Mutational analysis of an antibody Fv against cob(I)yrinic acid a,c-diamide adenosyltransferase

The surface that the binder covers on cob(I)yrinic acid a,c-diamide adenosyltransferase is largely helical, with a short stretch of strand and a loop completing the site. The helices present many acidic and amide side chains, while the strand and loop offer several nonpolar ones.

The target sequence is: MEKINLELAKKVIAGAEKEAGNIGVQMVISVMDDGGNLVATHRMDDAWLASVDIARNKAWTAVALKMPTSNLEEATVPNAELWGLNTTNQGKIVVFGGGFPLEKDGKIVGAVGVSGGAVPQDVQVAQAAVDTFNAEK

The starting design, an antibody Fv, is: VH: EVQLVQSGAEVKKPGSSVKVSCKASGYTFTDYIISWVRQAPGQGLEWMGEIIPMSGTTYYAQKFQGRVTITADESTSTAYMELSSLRSEDTAVYYCARSDYSRSGYFEYWGQGTLVTVSS VL: NFMLTQPHSVSESPGKTVTISCTRSSGNIWINLAQWYQQRPGSAPTTVIYRFTNRPSGVPDRFSGSIDSSSNSASLTISGLKTEDEADYYCQSYDYQTVYYVFGGGTKLTVL

Folding the sequences together gives this model.
Amino acid sequence: MEKINLELAKKVIAGAEKEAGNIGVQMVISVMDDGGNLVATHRMDDAWLASVDIARNKAWTAVALKMPTSNLEEATVPNAELWGLNTTNQGKIVVFGGGFPLEKDGKIVGAVGVSGGAVPQDVQVAQAAVDTFNAEK
Amino acid sequence: EVQLVQSGAEVKKPGSSVKVSCKASGYTFTDYIISWVRQAPGQGLEWMGEIIPMSGTTYYAQKFQGRVTITADESTSTAYMELSSLRSEDTAVYYCARSDYSRSGYFEYWGQGTLVTVSS
Amino acid sequence: NFMLTQPHSVSESPGKTVTISCTRSSGNIWINLAQWYQQRPGSAPTTVIYRFTNRPSGVPDRFSGSIDSSSNSASLTISGLKTEDEADYYCQSYDYQTVYYVFGGGTKLTVL
Repeated sequence: MEKINLELAKKVIAGAEKEAGNIGVQMVISVMDDGGNLVATHRMDDAWLASVDIARNKAWTAVALKMPTSNLEEATVPNAELWGLNTTNQGKIVVFGGGFPLEKDGKIVGAVGVSGGAVPQDVQVAQAAVDTFNAEK
Repeated sequence: EVQLVQSGAEVKKPGSSVKVSCKASGYTFTDYIISWVRQAPGQGLEWMGEIIPMSGTTYYAQKFQGRVTITADESTSTAYMELSSLRSEDTAVYYCARSDYSRSGYFEYWGQGTLVTVSS
Repeated sequence: NFMLTQPHSVSESPGKTVTISCTRSSGNIWINLAQWYQQRPGSAPTTVIYRFTNRPSGVPDRFSGSIDSSSNSASLTISGLKTEDEADYYCQSYDYQTVYYVFGGGTKLTVL
């Protein structure tokens, strides 16, 4: 399976939603393909409206920069080398955790983004999405 | 001040189990990941597994899958590592270490280590 | 699964510079990051470099880290060597897809 289709994206999101339920936080979960095209987004009931955009952009950032979004945290603080990175690309780059590339056979085939809680909670739910992807791919 | 304080040294017989504790202080216990890393005498560091205290989710290195159980008690801010079916090659110093939620982070704080000796 | 390969030992005179390499066998080291730990005999490891180039508070600036994406490797460089730098040094990397941490085999640094 070289391209993320809707069926796989829904399974990935369901894995994330299960973990969000386990920790008691309402999340938005977005899945993108390897071209940065949105495949699916779920907003759990009462998840923050702002998290719709943030989750989508975390997934976009992960595929566009080919890395977990948490990798950007220390490089983008004031006085760090990439301070201001989040203002490029019309503000789509999210520089804190909750976005992961999805990989198969050493290649990025898409990404997942999660928003709705504290950054540690977003990352934990996003990791559950990655775990589900790896079990289903 | 972040501290990870581990239980004392243990001597065990082959086939038995050991449970090492790691009491955390100086931070919000559920905000960080606890990993267990061991080091046999004269050897290098070997990651065994981790726990996310917020949910109890665990990840184990394949080598230890089925023999290691990592748990956490939020009320006491203590993580535990239990290794079963001990054999002589399990003689090592066992460390707990804290990492951040990014999973691309590093082991910023380490416990003092717990020597487990497995001998007949 | 991946491996991190380090030289078994390196030695150099006080005041000189040493570089310790760490090569990742598979998966992109750039994406998964690399860390360096110092361990003196009888002590727990301590971090000297994280995320390739960052130094924790209290680590002297003569410790530096670098990456070579073309060889899939990270390096630790210690300039102005002091006798107190004699220790074992471990690189560490991660696989975020499977949640798996790997340490290199360690490098014994001797300062003579």

All structures and changes in binding described here come from computation, not from measurement. Residues are numbered sequentially along each chain rather than by an antibody convention, and binder residues are marked VH or VL. Each candidate is built on, and compared with, the best design so far, called the template.

Were the binder to take on VH Y101T+R103E, the predicted result would be a large loss of binding. In the template's CDR-H3, VH Y101 hydrogen-bonds to target E73 and rests against E73, V119 and P120, while VH R103 hydrogen-bonds to target Q127. The candidate cannot be placed reliably on the target. Removing the ring and bringing a negative charge to an acidic surface are both plausible causes, but their effects cannot be separated.

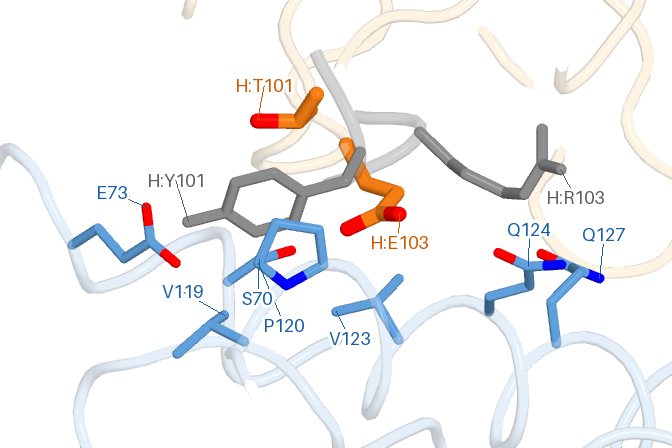
VH Y101T+R103E is shown with old side chains in gray, new ones in orange, and target residues, including E73, V119, P120 and Q127, in blue. In every panel, a dashed line is a polar contact in that particular model; the text goes by what most predictions agree on, which may be fewer bonds.

VH S55M, in CDR-H2, is predicted to weaken binding greatly. The serine hydrogen-bonds to target E19 and Q124, whereas methionine only packs against these residues and I23. Added packing, including some between VL R51 and target E74, appears to be a poor substitute for a small hydroxyl group among polar partners.

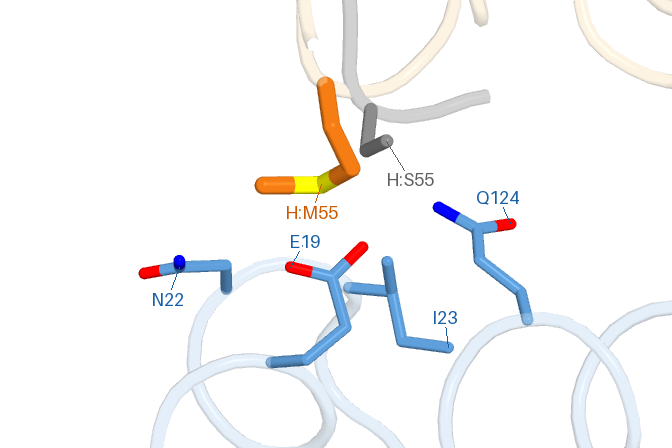
VH S55M is shown with target E19, N22, I23 and Q124.

Carrying VH I52V, the candidate is expected to bind more strongly than the template. Isoleucine and valine both lie against target Q124 from this CDR-H2 position, so the contacts do not explain the gain. The smaller branched side chain may simply fit more comfortably. This candidate becomes the template.

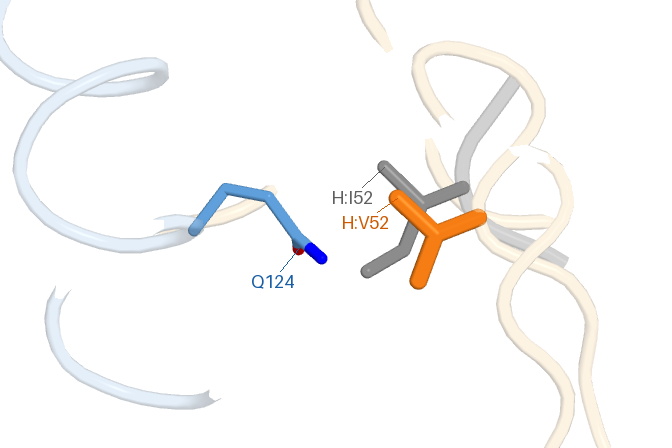
VH I52V is shown beside target Q124.

Were the template to acquire VH S55L, modelled binding would fall sharply. Leucine cannot reproduce the serine's hydrogen bonds to target E19 and Q124, and no dependable bound arrangement emerges. Together with the methionine result, this suggests that the position is ill suited to a larger nonpolar side chain.

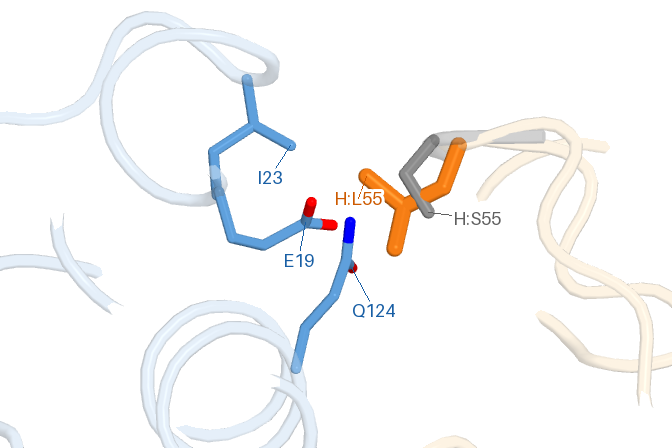
VH S55L is shown with target E19, I23 and Q124.

VL R51L, in CDR-L2, leaves predicted binding about as it is. Although the arginine forms a salt bridge with target E74 in the starting design, in the present template it only grazes S70, N71 and E74. Leucine settles against target E74, and the hydrogen bond from VL N54 to that glutamate disappears. These changes may offset one another or simply matter little, and the template is retained.

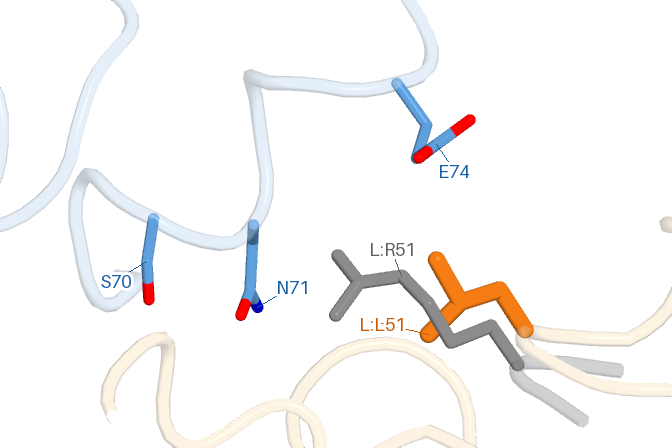
VL R51L is shown with target S70, N71 and E74.

With VL Y101T, the binder is computed to be much the same as the template. Neither tyrosine nor threonine keeps up a contact with the target from this CDR-L3 position, which probably explains why the ring is dispensable. The template is unchanged.

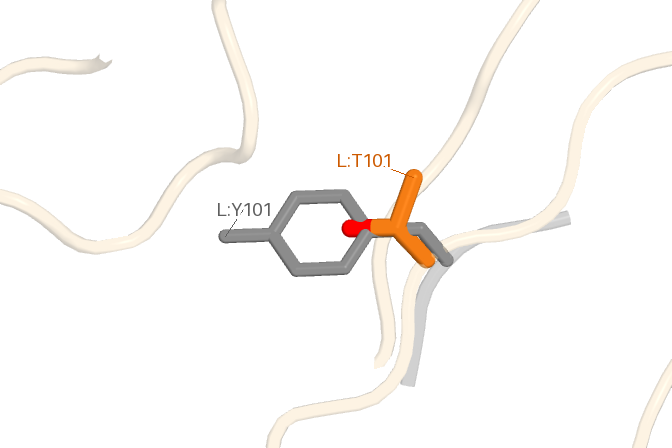
VL Y101T is shown with no target residue near enough to draw.

Introducing VH T57H would bring no appreciable change in predicted binding. The CDR-H2 threonine lies at the fringe of target E19 and Q124, while the longer histidine reaches E19, packing against it and forming a hydrogen bond. The new bond may do little more than replace those the glutamate makes with water. The mutation is not kept.

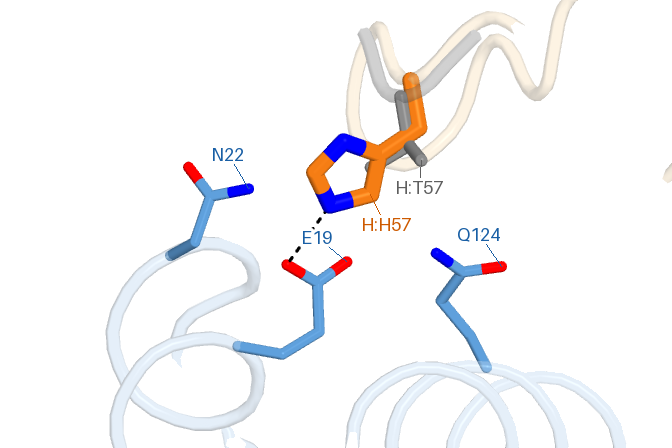
VH T57H is shown with target E19, N22 and Q124.

VL Y96N, in CDR-L3, weakens computed binding. The tyrosine lies across target P68, F100 and P101, hydrogen-bonds to E103, and has a backbone hydrogen bond with Q127. Asparagine makes only glancing contact with target P68, F100 and E103. It is probably too short and too polar to cover a patch of proline and phenylalanine rings, which suits a broad aromatic face.

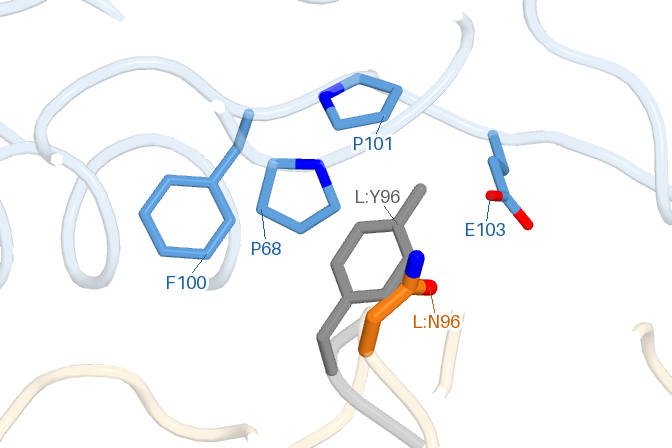
VL Y96N is shown with target P68, F100, P101 and E103.

Carrying VH M54W+S55L, the candidate is predicted to be a far weaker binder than the template. VH M54 ordinarily fits against target I23, Q121 and Q124, next to the hydrogen bonds that VH S55 makes with target E19 and Q124. The candidate's position on the target is too uncertain to assign new contacts. Since VH S55L alone produces a large predicted loss, the effect of the tryptophan remains unknown.

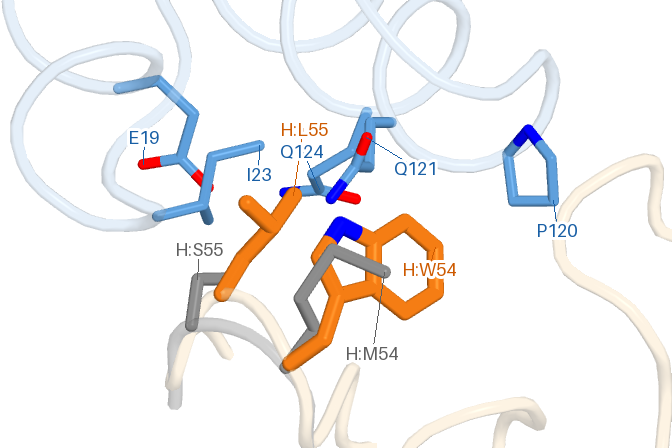
VH M54W+S55L is overlaid on the earlier design's pose, with target E19, I23, P120, Q121 and Q124.

Were the binder to take on VH V52L + VL I31Y, a loss of binding would be expected. Leucine preserves the valine's contact with target Q124. In CDR-L1, tyrosine keeps the isoleucine's packing against target M67 and its backbone hydrogen bond with N71, and additionally reaches K66. These contacts give no evident reason for the loss. Either larger side chain could fit less well, but neither is tested alone.

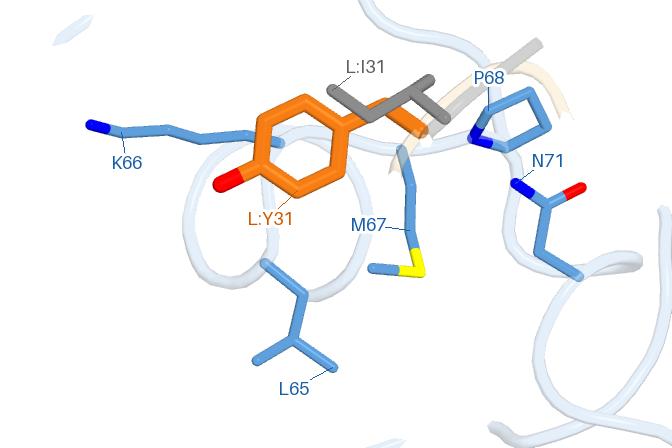
VL I31Y is shown with target L65, K66, M67, P68 and N71.

VL R51I leaves modelled binding essentially unaltered. The arginine's marginal contacts with target S70, N71 and E74 give way to a faint one with E74, and VL N54 again loses its hydrogen bond to that residue. As with leucine, the result suggests that this template does not depend on a positive charge here. The arginine stays.

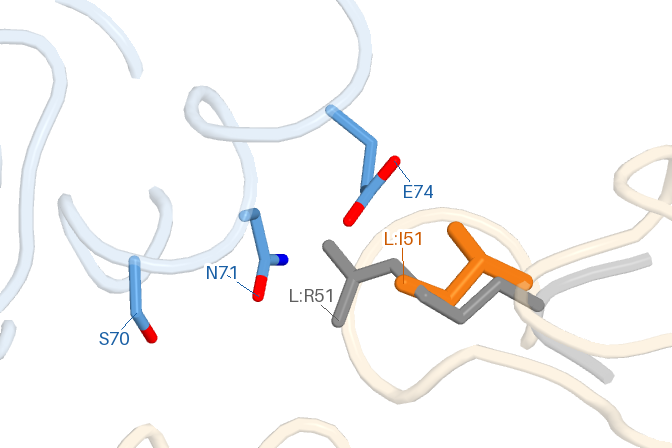
VL R51I is shown with target S70, N71 and E74.

Bearing VL Q97V, the candidate is expected to bind less well than the template. The CDR-L3 glutamine hydrogen-bonds to the backbone of target P101 and E103. Valine retains the packing against target E103 and a backbone hydrogen bond with N134, but has no amide with which to engage the strand. That deficit probably contributes to the loss, as may the disappearance of the backbone hydrogen bond between VL Y96 and target Q127.

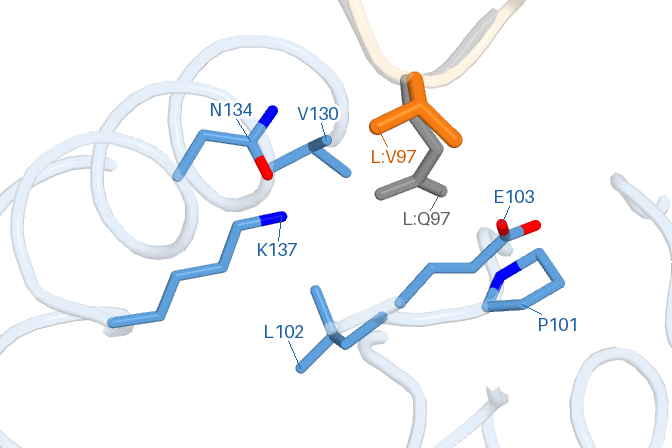
VL Q97V is shown with target residues including P101, L102, E103 and N134.

If the binder acquired VH Y59S, the computed result would be a severe loss of binding. This CDR-H2 tyrosine both leans on target D131 and hydrogen-bonds to it, and with serine the complex has no trustworthy geometry. Serine also has a hydroxyl, so the reach and packing surface of the ring are probably what matter.

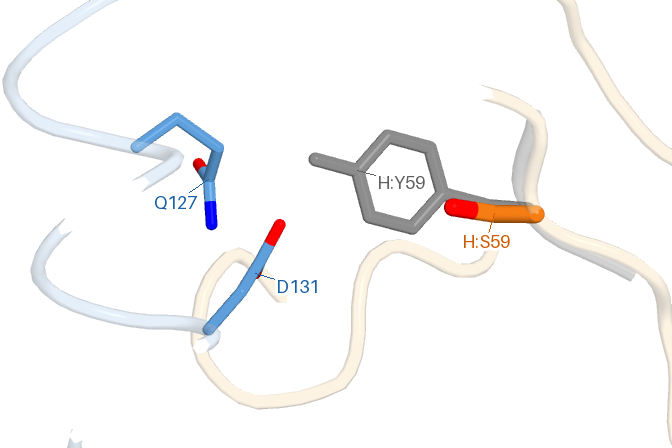
VH Y59S is shown with target Q127 and D131.

VL Q97Y greatly weakens predicted binding. Tyrosine packs against target L102 as well as E103, and preserves the hydrogen bonds to the E103 backbone and to N134, but the glutamine's bond to the P101 backbone is gone. Valine also loses that bond, which suggests that a slender amide suits this strand. The contacts do not explain why tyrosine fares so poorly, although its bulk may be hard to accommodate.

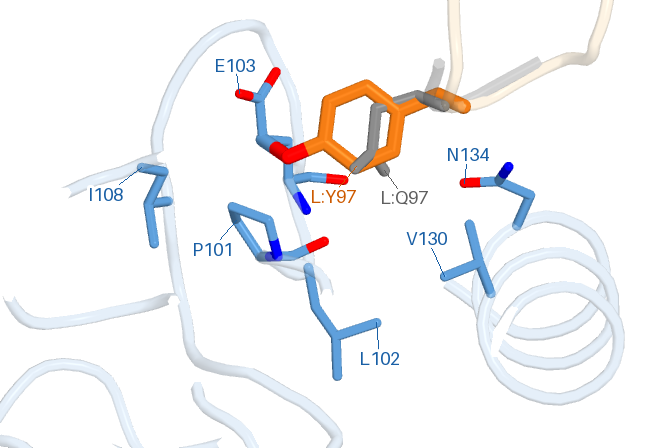
VL Q97Y is shown with target P101, L102, E103, I108, V130 and N134.

Carrying VL Y96S, the candidate is modelled as a weaker binder than the template. Serine still touches target F100 and keeps the backbone hydrogen bond with Q127, but gives up the packing against P68 and P101 and the hydrogen bond to E103. Like asparagine, it seems too small to stand in for the aromatic ring.

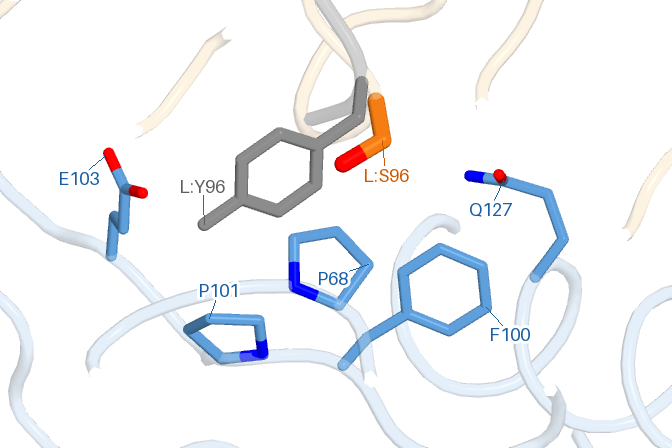
VL Y96S is shown with target P68, F100, P101, E103 and Q127.

Were the binder to take on VH S104N, the predicted result would be an improvement in binding. The CDR-H3 serine has no lasting contact with the target, whereas asparagine hydrogen-bonds to target N71. Its longer side chain, able both to donate and to accept hydrogen bonds, plausibly spans a gap that serine cannot. The mutation joins VH I52V in the template.

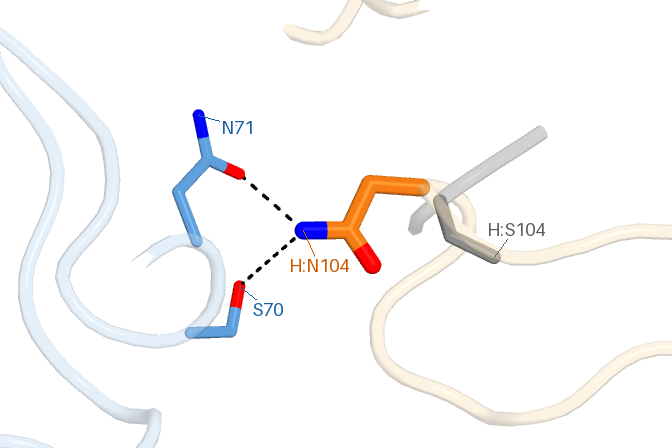
VH S104N is shown with target S70 and N71.

VH Y106P + VL Y101T strengthens computed binding. Neither position, in CDR-H3 and CDR-L3 respectively, holds a persistent contact with the target before or after mutation, although VH S55 now rests against target I23. The effect is presumably indirect, perhaps through proline restricting the shape of CDR-H3. VL Y101T alone is neutral on an earlier template, but the proline is never tested alone, so the gain can be assigned only to the pair. Both are carried forward.

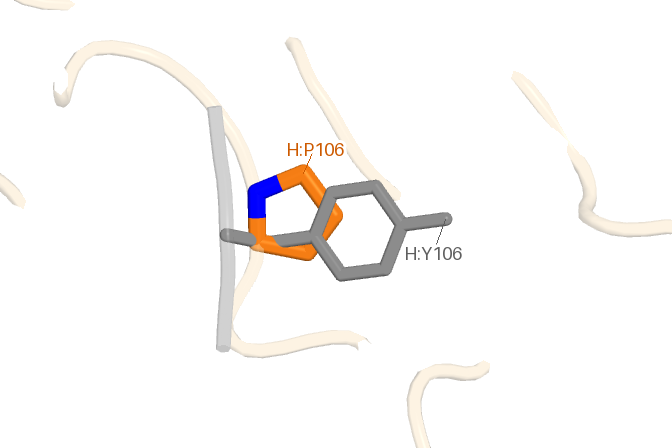
VH Y106P is shown with no target residue near enough to draw.

The best design overall combines VH I52V+S104N+Y106P with VL Y101T. It is predicted to bind far better than the starting design, and its interface is modelled with confidence.

Its sequence is: VH: EVQLVQSGAEVKKPGSSVKVSCKASGYTFTDYIISWVRQAPGQGLEWMGEIVPMSGTTYYAQKFQGRVTITADESTSTAYMELSSLRSEDTAVYYCARSDYSRNGPFEYWGQGTLVTVSS VL: NFMLTQPHSVSESPGKTVTISCTRSSGNIWINLAQWYQQRPGSAPTTVIYRFTNRPSGVPDRFSGSIDSSSNSASLTISGLKTEDEADYYCQSYDYQTVYTVFGGGTKLTVL

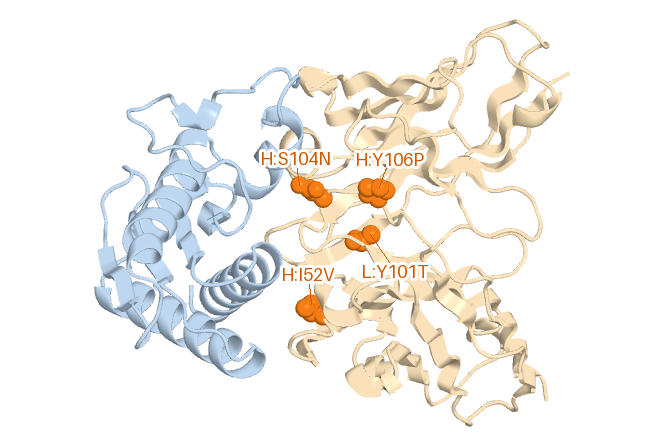
The whole final complex is shown with the target in pale blue, the binder in pale orange, and side chains that differ from the start as orange spheres.

Taken together, the predictions favor a binder that combines aromatic packing with well-placed hydrogen bonds. In CDR-L3, they favor tyrosine at VL 96 to cover target P68, F100 and P101, and glutamine at VL 97 to engage the strand backbone. In CDR-H2, they favor a compact valine at VH 52 against target Q124, a small polar serine at VH 55 beside target E19, and tyrosine at VH 59 reaching target D131. In CDR-H3, they favor keeping VH Y101 and R103, tested only together, and placing asparagine at VH 104 opposite target N71. Away from direct contact, proline at VH 106 paired with threonine at VL 101 is also preferred, while VL 51 and VH 57 tolerate the replacements tried without benefit.

The changes to avoid, on these predictions, are larger nonpolar side chains at VH 55, small residues in place of the tyrosines at VH 59 and VL 96, loss of the amide at VL 97, and the combinations VH Y101T+R103E and VH V52L + VL I31Y. On this largely polar surface, extra packing does not appear to repay the loss of a well-positioned hydrogen bond.